The target was a polymerase nucleotidyl transferase domain-containing protein from Bacteroidota.

Target sequence: MMKLIEDKLNDIIVLCKVHQVKSIALFGSTAKDTMHENSDIDFLVQFSDKIEVLDYADNYFSLLEKLEKLMGKKIDLVSRKSLKNPVLIEEIDRSKVDLYAA

Starting nanobody, numbered sequentially along the chain: QVQLVESGGGLVQPGGSLRLSCVASGFTFSSDIDYYMGWFRQAPGKEREGLSLISLGGDSTTSYSDSVKGRFTISRDNAKNTVYLQMNSLKPEDTAVYYCVAFNIVDIPEGHYWGQGTQVTVSS

A model of the two together, with the target as the first chain:
Amino acid sequence: MMKLIEDKLNDIIVLCKVHQVKSIALFGSTAKDTMHENSDIDFLVQFSDKIEVLDYADNYFSLLEKLEKLMGKKIDLVSRKSLKNPVLIEEIDRSKVDLYAA
Amino acid sequence: QVQLVESGGGLVQPGGSLRLSCVASGFTFSSDIDYYMGWFRQAPGKEREGLSLISLGGDSTTSYSDSVKGRFTISRDNAKNTVYLQMNSLKPEDTAVYYCVAFNIVDIPEGHYWGQGTQVTVSS
Repeated sequence: MMKLIEDKLNDIIVLCKVHQVKSIALFGSTAKDTMHENSDIDFLVQFSDKIEVLDYADNYFSLLEKLEKLMGKKIDLVSRKSLKNPVLIEEIDRSKVDLYAA
Repeated sequence: QVQLVESGGGLVQPGGSLRLSCVASGFTFSSDIDYYMGWFRQAPGKEREGLSLISLGGDSTTSYSDSVKGRFTISRDNAKNTVYLQMNSLKPEDTAVYYCVAFNIVDIPEGHYWGQGTQVTVSS
């Protein structure tokens, strides 16, 4: 898993810059586990604070599609704004592996 | 189970008009301001692009991409669980498959749905 991420890191960063991404990290089982053949990749993403709703949706779906193509795996792309459970948020923040911050 | 079904596509001459409909089932329009419905399109060989969104909240706030602003109008009918896209002054570059989308903006990974698409062809 980490070798695949490291090999693609520059391309991931380019995609983030094009899609108004403020930050992206690995989390969940992806951050903790070795890759399985059918394992999904869990990305935690935060978009620009000032992004308008149509641009947000456009960037989210475009980024998701392009990450799936780049990585050759299903992507679970979770927005930081969608996290509401404080226990889950604390666990994610403790275990995540940061990849890029603008 | 949420389903979105588009209709109203077809063949039209340049300068013509079409109205697309998207009927939602398994999903009830609410006053929650975090829910949106809208339209994306994908032309052959091009990336999918967002065209317009409408808030399902009480204010029905709308947004449009620059490529369609002034020509396309989004609206909704809560009684019919339907969102419309009125397309006027159609151009050959509007030829695409048009997709309805519904999502919760604060929960897109688990709360988004796409229709099957409807073909719009603008040709002489």

All structures and all shifts in binding described here came from computation, and none was measured.

## Variant 1: Y36I/V101L

The binder's Tyr36, in CDR1, rested on target Val53, and its Val101, in CDR3, on target Phe61. Y36I/V101L ranked worse than the starting design. Leu101 still met target Phe61, but Ile36 only grazed target Val53, and the binder's framework Phe40 lost contact with target Phe61. Either loss of packing could have been responsible.

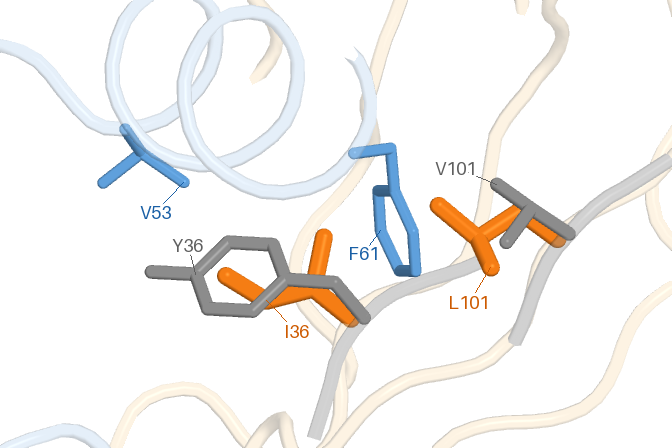
Y36I/V101L beside target Val53 and Phe61, with old side chains gray, new ones orange and target residues blue. These views use one predicted model apiece and draw its polar contacts as dashes; the text goes by what most predictions agree on, which may be fewer bonds.

## Variant 2: Y36L/V101M

The same binder residues, lying against target Val53 and Phe61, became leucine and methionine. Predicted binding was much weaker. Both replacements kept their partners, although binder Ile105 parted from target Val53. The contacts did not explain so large a loss.

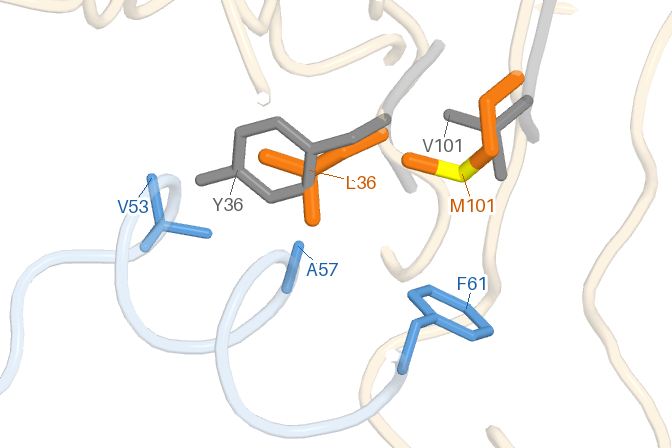
Y36L/V101M with target Val53, Ala57 and Phe61.

## Variant 3: I108T/H112M

In CDR3, Ile108 lay against the target's aromatic Tyr56, Tyr60 and Phe61, and His112 touched the last of these. Changing both brought a predicted loss. Thr108 hydrogen-bonded to target Tyr56 and, through its backbone, Ser82, but no longer reached target Phe61. Met112 contacted target Tyr60 and Phe61. The new polar bonds may not have repaid the loss of isoleucine's nonpolar bulk.

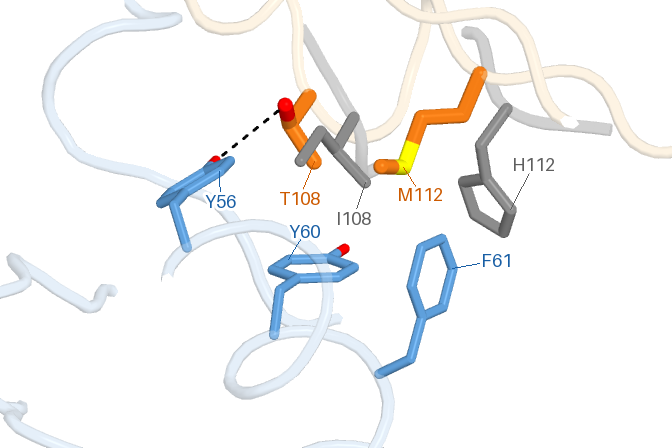
I108T/H112M among target Tyr56, Tyr60 and Phe61.

## Variant 4: V106T/D107R

Val106 of CDR3 skimmed target Lys81, Ser82 and Lys84, while its neighbour Asp107 just reached target Ser82. With threonine and arginine there, predicted binding was essentially unchanged, and the starting design stayed. Thr106 brushed target Ser82 and Arg107 found no lasting partner, so little contact was gained or surrendered.

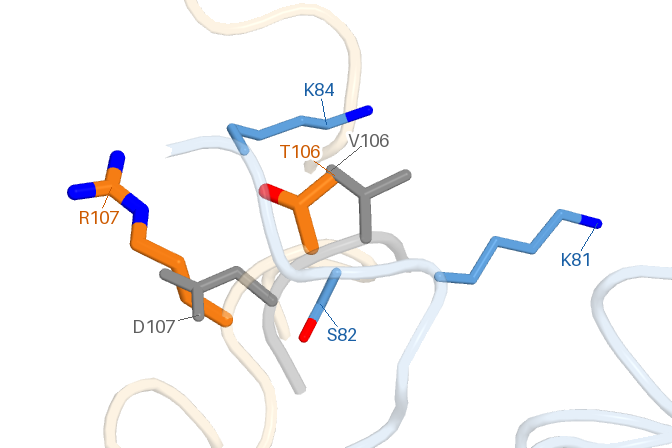
V106T/D107R near target Lys81, Ser82 and Lys84.

## Variant 5: L53Y/V106I

The binder's Leu53, in CDR2, sat against target Val53 and Leu54, and its Val106 lay loosely by target Lys81, Ser82 and Lys84. L53Y/V106I ranked far worse. The variant could not be placed reliably on the target, leaving no contacts to interpret. Tyrosine may have been too bulky for the leucine's site.

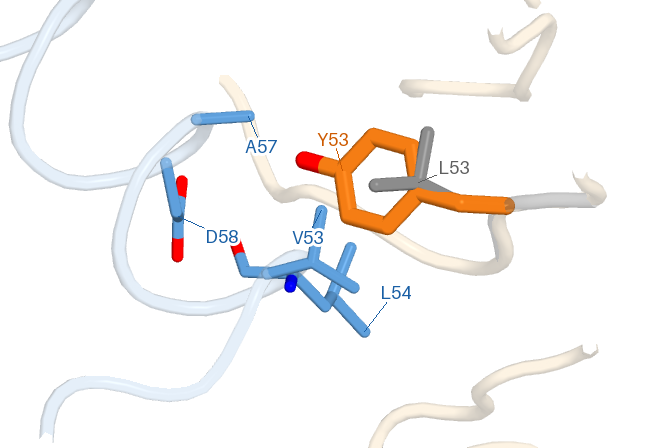
L53Y, laid onto the earlier design's pose, with target Val53, Leu54, Ala57 and Asp58.

## Variant 6: P109A

Pro109 of CDR3 contacted target Tyr60 and Val78. Alanine in its place improved predicted binding, and P109A was carried forward. Ala109 touched only target Val78, so added contact was not the explanation. Removing the proline ring may have relaxed the loop's backbone or eased crowding near target Tyr60.

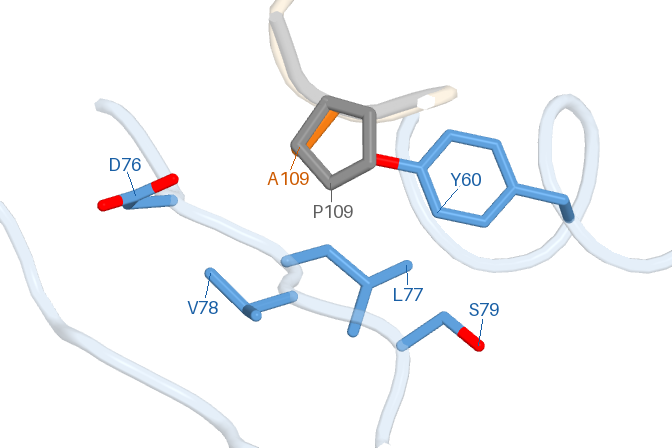
P109A beside target Tyr60, Leu77, Val78 and Ser79.

## Variant 7: D107N

Binder Asp107, in marginal contact with target Ser82, became asparagine. The variant ranked level with the best design so far and was not kept. Asn107 made the same faint contact, suggesting that the negative charge mattered little at this stage.

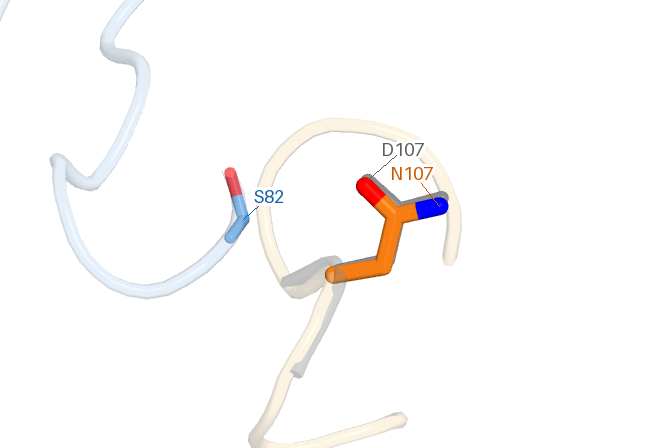
D107N next to target Ser82.

## Variant 8: F103G/V106G

Glycine replaced two CDR3 residues: Phe103, then resting on target Ala57 and Phe61, and Val106, which grazed target Ser82 and Lys84. A large predicted loss followed. Gly106 formed a main-chain hydrogen bond with the backbone of target Ser82, but Gly103 had no persistent contact. Losing the aromatic ring was a likely cost, and two glycines may also have loosened the loop.

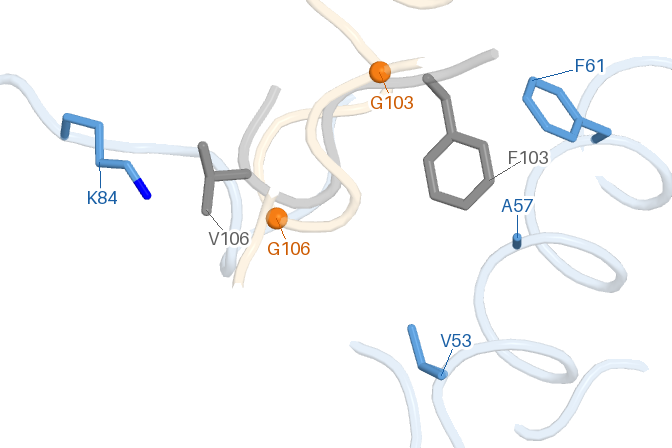
F103G/V106G with target Val53, Ala57, Phe61 and Lys84.

## Variant 9: L53E/A109V

Binder Leu53 covered target Val53 and Leu54, and binder Ala109 met target Val78. L53E/A109V sharply reduced predicted binding. Glu53 kept both neighbours and hydrogen-bonded to the backbone of target Leu54, Val109 added target Tyr60, and binder Phe103 lost target Phe61. A charge against nonpolar side chains was probably costly, though crowding at position 109 could have contributed.

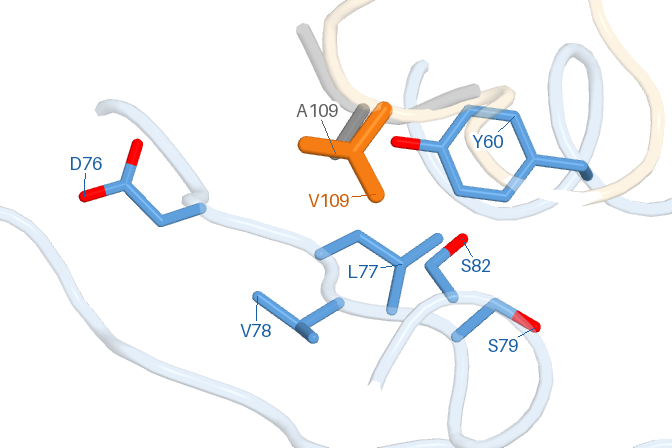
A109V beside target Tyr60, Val78, Ser79 and Ser82.

## Variant 10: V106E/H112Y

The binder's Val106 lay at the fringe of target Ser82 and Lys84, and its His112 leaned on target Phe61. V106E/H112Y left predicted binding about the same and was set aside. The Glu106 backbone hydrogen-bonded to target Ser82, and Tyr112 stayed on target Phe61 while binder Phe103 left it. These shifts may have cancelled out.

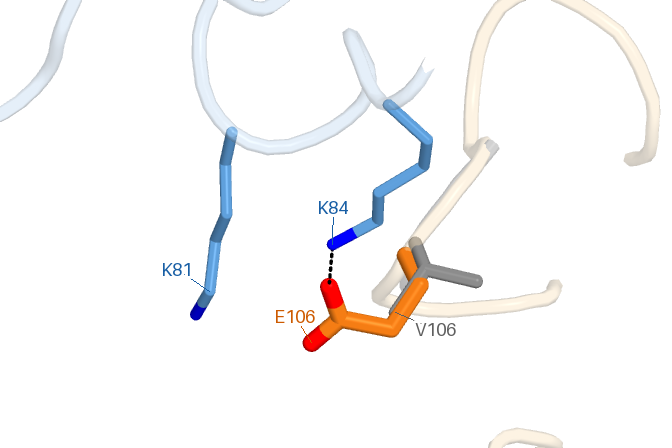
V106E near target Lys81 and Lys84.

## Variant 11: D32H/V106E

Asp32 in CDR1 had no regular partner on the target, and binder Val106 only brushed target Ser82 and Lys84. D32H/V106E ranked better and became the best design so far. His32 also lacked a partner, but Glu106 now added a salt bridge with target Lys84 to its backbone bond with target Ser82. That bridge, absent in variant 10, plausibly explained the gain, although an indirect effect of His32 could not be excluded.

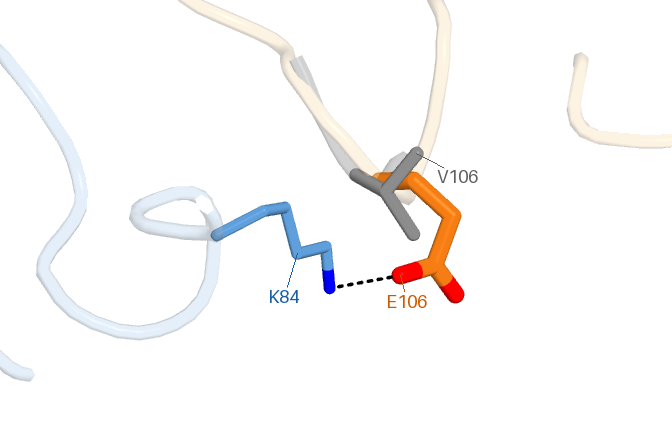
V106E beside target Lys84.

## Variant 12: A109T/G111Y

Within CDR3, Ala109 touched target Val78, and Gly111 made no consistent contact. Threonine and tyrosine there gave stronger predicted binding, and both were kept. Thr109 retained target Val78 and hydrogen-bonded to the target's Ser79 backbone and Ser82. Binder Asp107 gained a bond to that Ser82 as Glu106 lost one, and binder Ile108 reached target Ala57. Since Tyr111 found no stable partner, threonine's mix of methyl and hydroxyl groups seemed the likelier cause, though it was never tested alone.

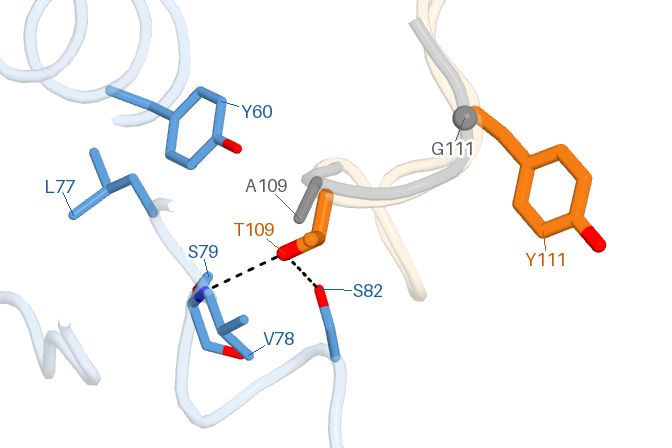
A109T/G111Y with target Tyr60, Val78, Ser79 and Ser82.

## Variant 13: S60G/T109P

Ser60 in CDR2 had no lasting target contact, whereas binder Thr109 engaged target Val78, Ser79 and Ser82. Predicted binding became far weaker with S60G/T109P. Gly60 remained unengaged. Pro109 lay on target Tyr60 and Val78, but the hydrogen bonds from binder positions 107 and 109 vanished. Proline has neither a hydroxyl nor a backbone NH to donate, which probably hurt here, and it had also trailed alanine in variant 6.

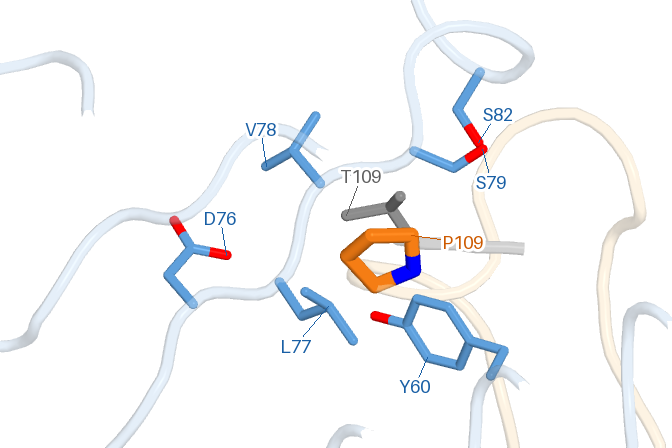
T109P among target Tyr60, Val78, Ser79 and Ser82.

## Variant 14: E106I/D107M

Binder Glu106 paired with target Lys84, and binder Asp107 hydrogen-bonded to target Ser82. Making both nonpolar produced a large predicted loss. Ile106 bonded to target Ser82 through its backbone and Met107 rested on that serine, but the salt bridge and the aspartate's bond were gone, and binder Ile108 left target Ala57. This polar edge of the target appeared to favor polar partners.

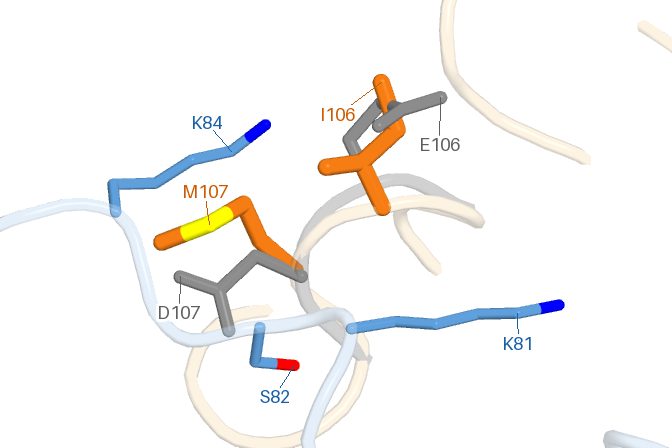
E106I/D107M near target Lys81, Ser82 and Lys84.

## Variant 15: D107G/I108L

The binder's Asp107 bonded to target Ser82, while its Ile108 nestled among target Tyr56, Ala57, Tyr60 and Phe61. D107G/I108L ranked far worse. Leu108 kept the aromatic partners but missed target Ala57, Gly107 hardly reached target Ser82, and binder Thr109 lost its bonds to that serine. Framework Glu47 also came near the like-charged target Glu65. The two changes may have shifted how the whole binder sat.

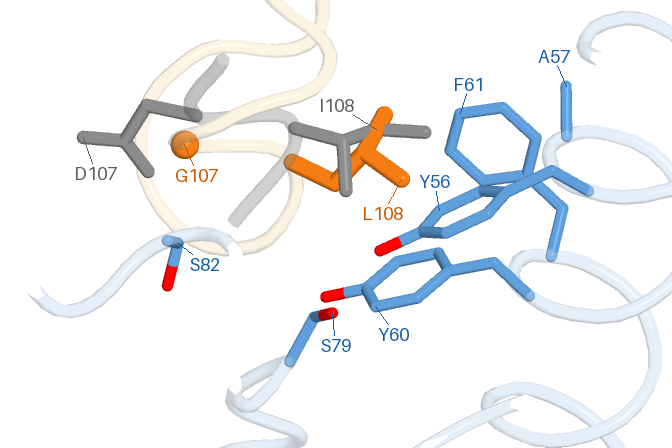
D107G/I108L with target Tyr56, Ala57, Tyr60, Phe61 and Ser82.

## Variant 16: L53F/V101A

Binder Leu53 spanned target Val53 and Leu54, and binder Val101 abutted target Phe61. With phenylalanine and alanine in their places, predicted binding was reduced. Phe53 held only target Leu54, and Ala101 fell out of contact. The ring may have fitted less well than leucine, and alanine was probably too short.

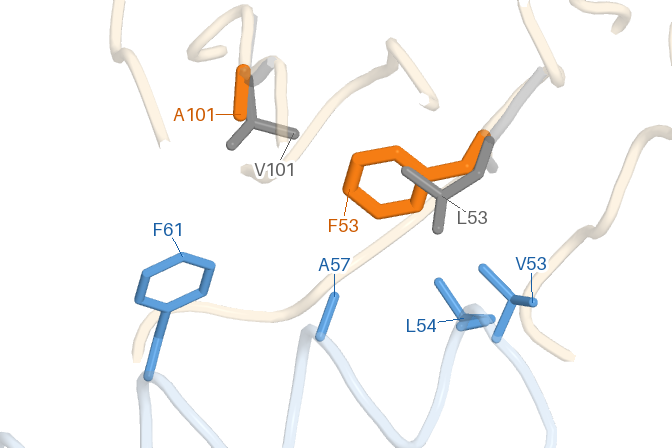
L53F/V101A beside target Val53, Leu54, Ala57 and Phe61.

## Variant 17: Y36I/I105Y

Tyr36 of CDR1 contacted target Val53, and Ile105 of CDR3 contacted target Tyr56. Y36I/I105Y ranked worse. Tyr105 reached target Val53, Tyr56 and Lys81, and binder Glu106 gained a salt bridge to that lysine, yet Ile36 scarcely met target Val53. As in variant 1, removing Tyr36 may have been the cost, here despite added contacts elsewhere.

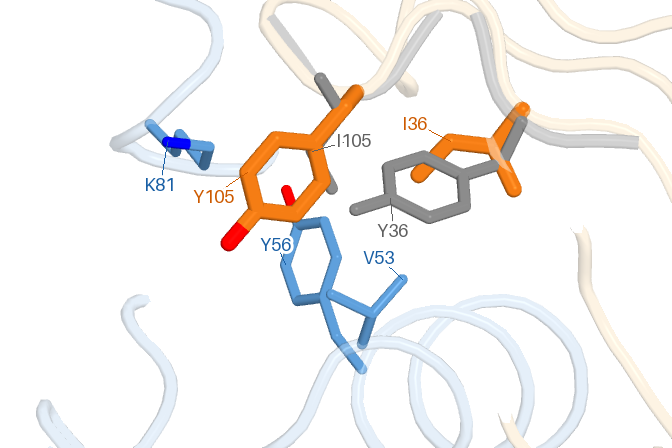
Y36I/I105Y with target Val53, Tyr56 and Lys81.

## The final design and what the target favored

The best design overall was variant 12, carrying D32H/V106E/P109T/G111Y. It ranked far better than the start, and its interface was predicted with confidence.

Final sequence: QVQLVESGGGLVQPGGSLRLSCVASGFTFSSHIDYYMGWFRQAPGKEREGLSLISLGGDSTTSYSDSVKGRFTISRDNAKNTVYLQMNSLKPEDTAVYYCVAFNIEDITEYHYWGQGTQVTVSS

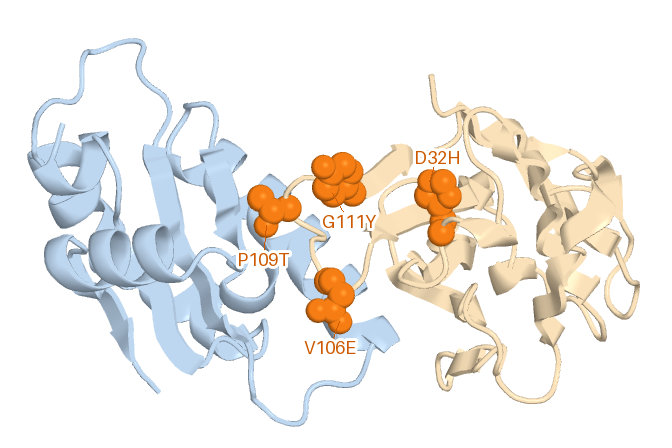
The final complex, with the target pale blue, the binder pale orange and the side chains of D32H/V106E/P109T/G111Y as orange spheres.

The predictions favored a closely fitted nonpolar surface over the target's helical face. Binder Tyr36, Leu53 and Phe103 together covered target Val53, Leu54 and Ala57. Binder Phe40, Val101, Ile108, His112 and Trp114 surrounded target Phe61, and binder Ile105 and Ile108 met target Tyr56. Framework Glu47 and Gly50, never varied, added a salt bridge to target Lys66 and a backbone bond to target Asp58, respectively.

Beside that patch, the predictions favored polar CDR3 residues: glutamate at 106 when it reached target Lys84, a hydrogen-bonding side chain at 107 for target Ser82, and threonine at 109 for target Val78, Ser79 and Ser82.

They disfavored proline at binder position 109. On the less certain evidence of paired changes, they also disfavored an acidic or aromatic residue at binder position 53, glycine at 103, and the replacements tried for Tyr36, Val101 and Ile108.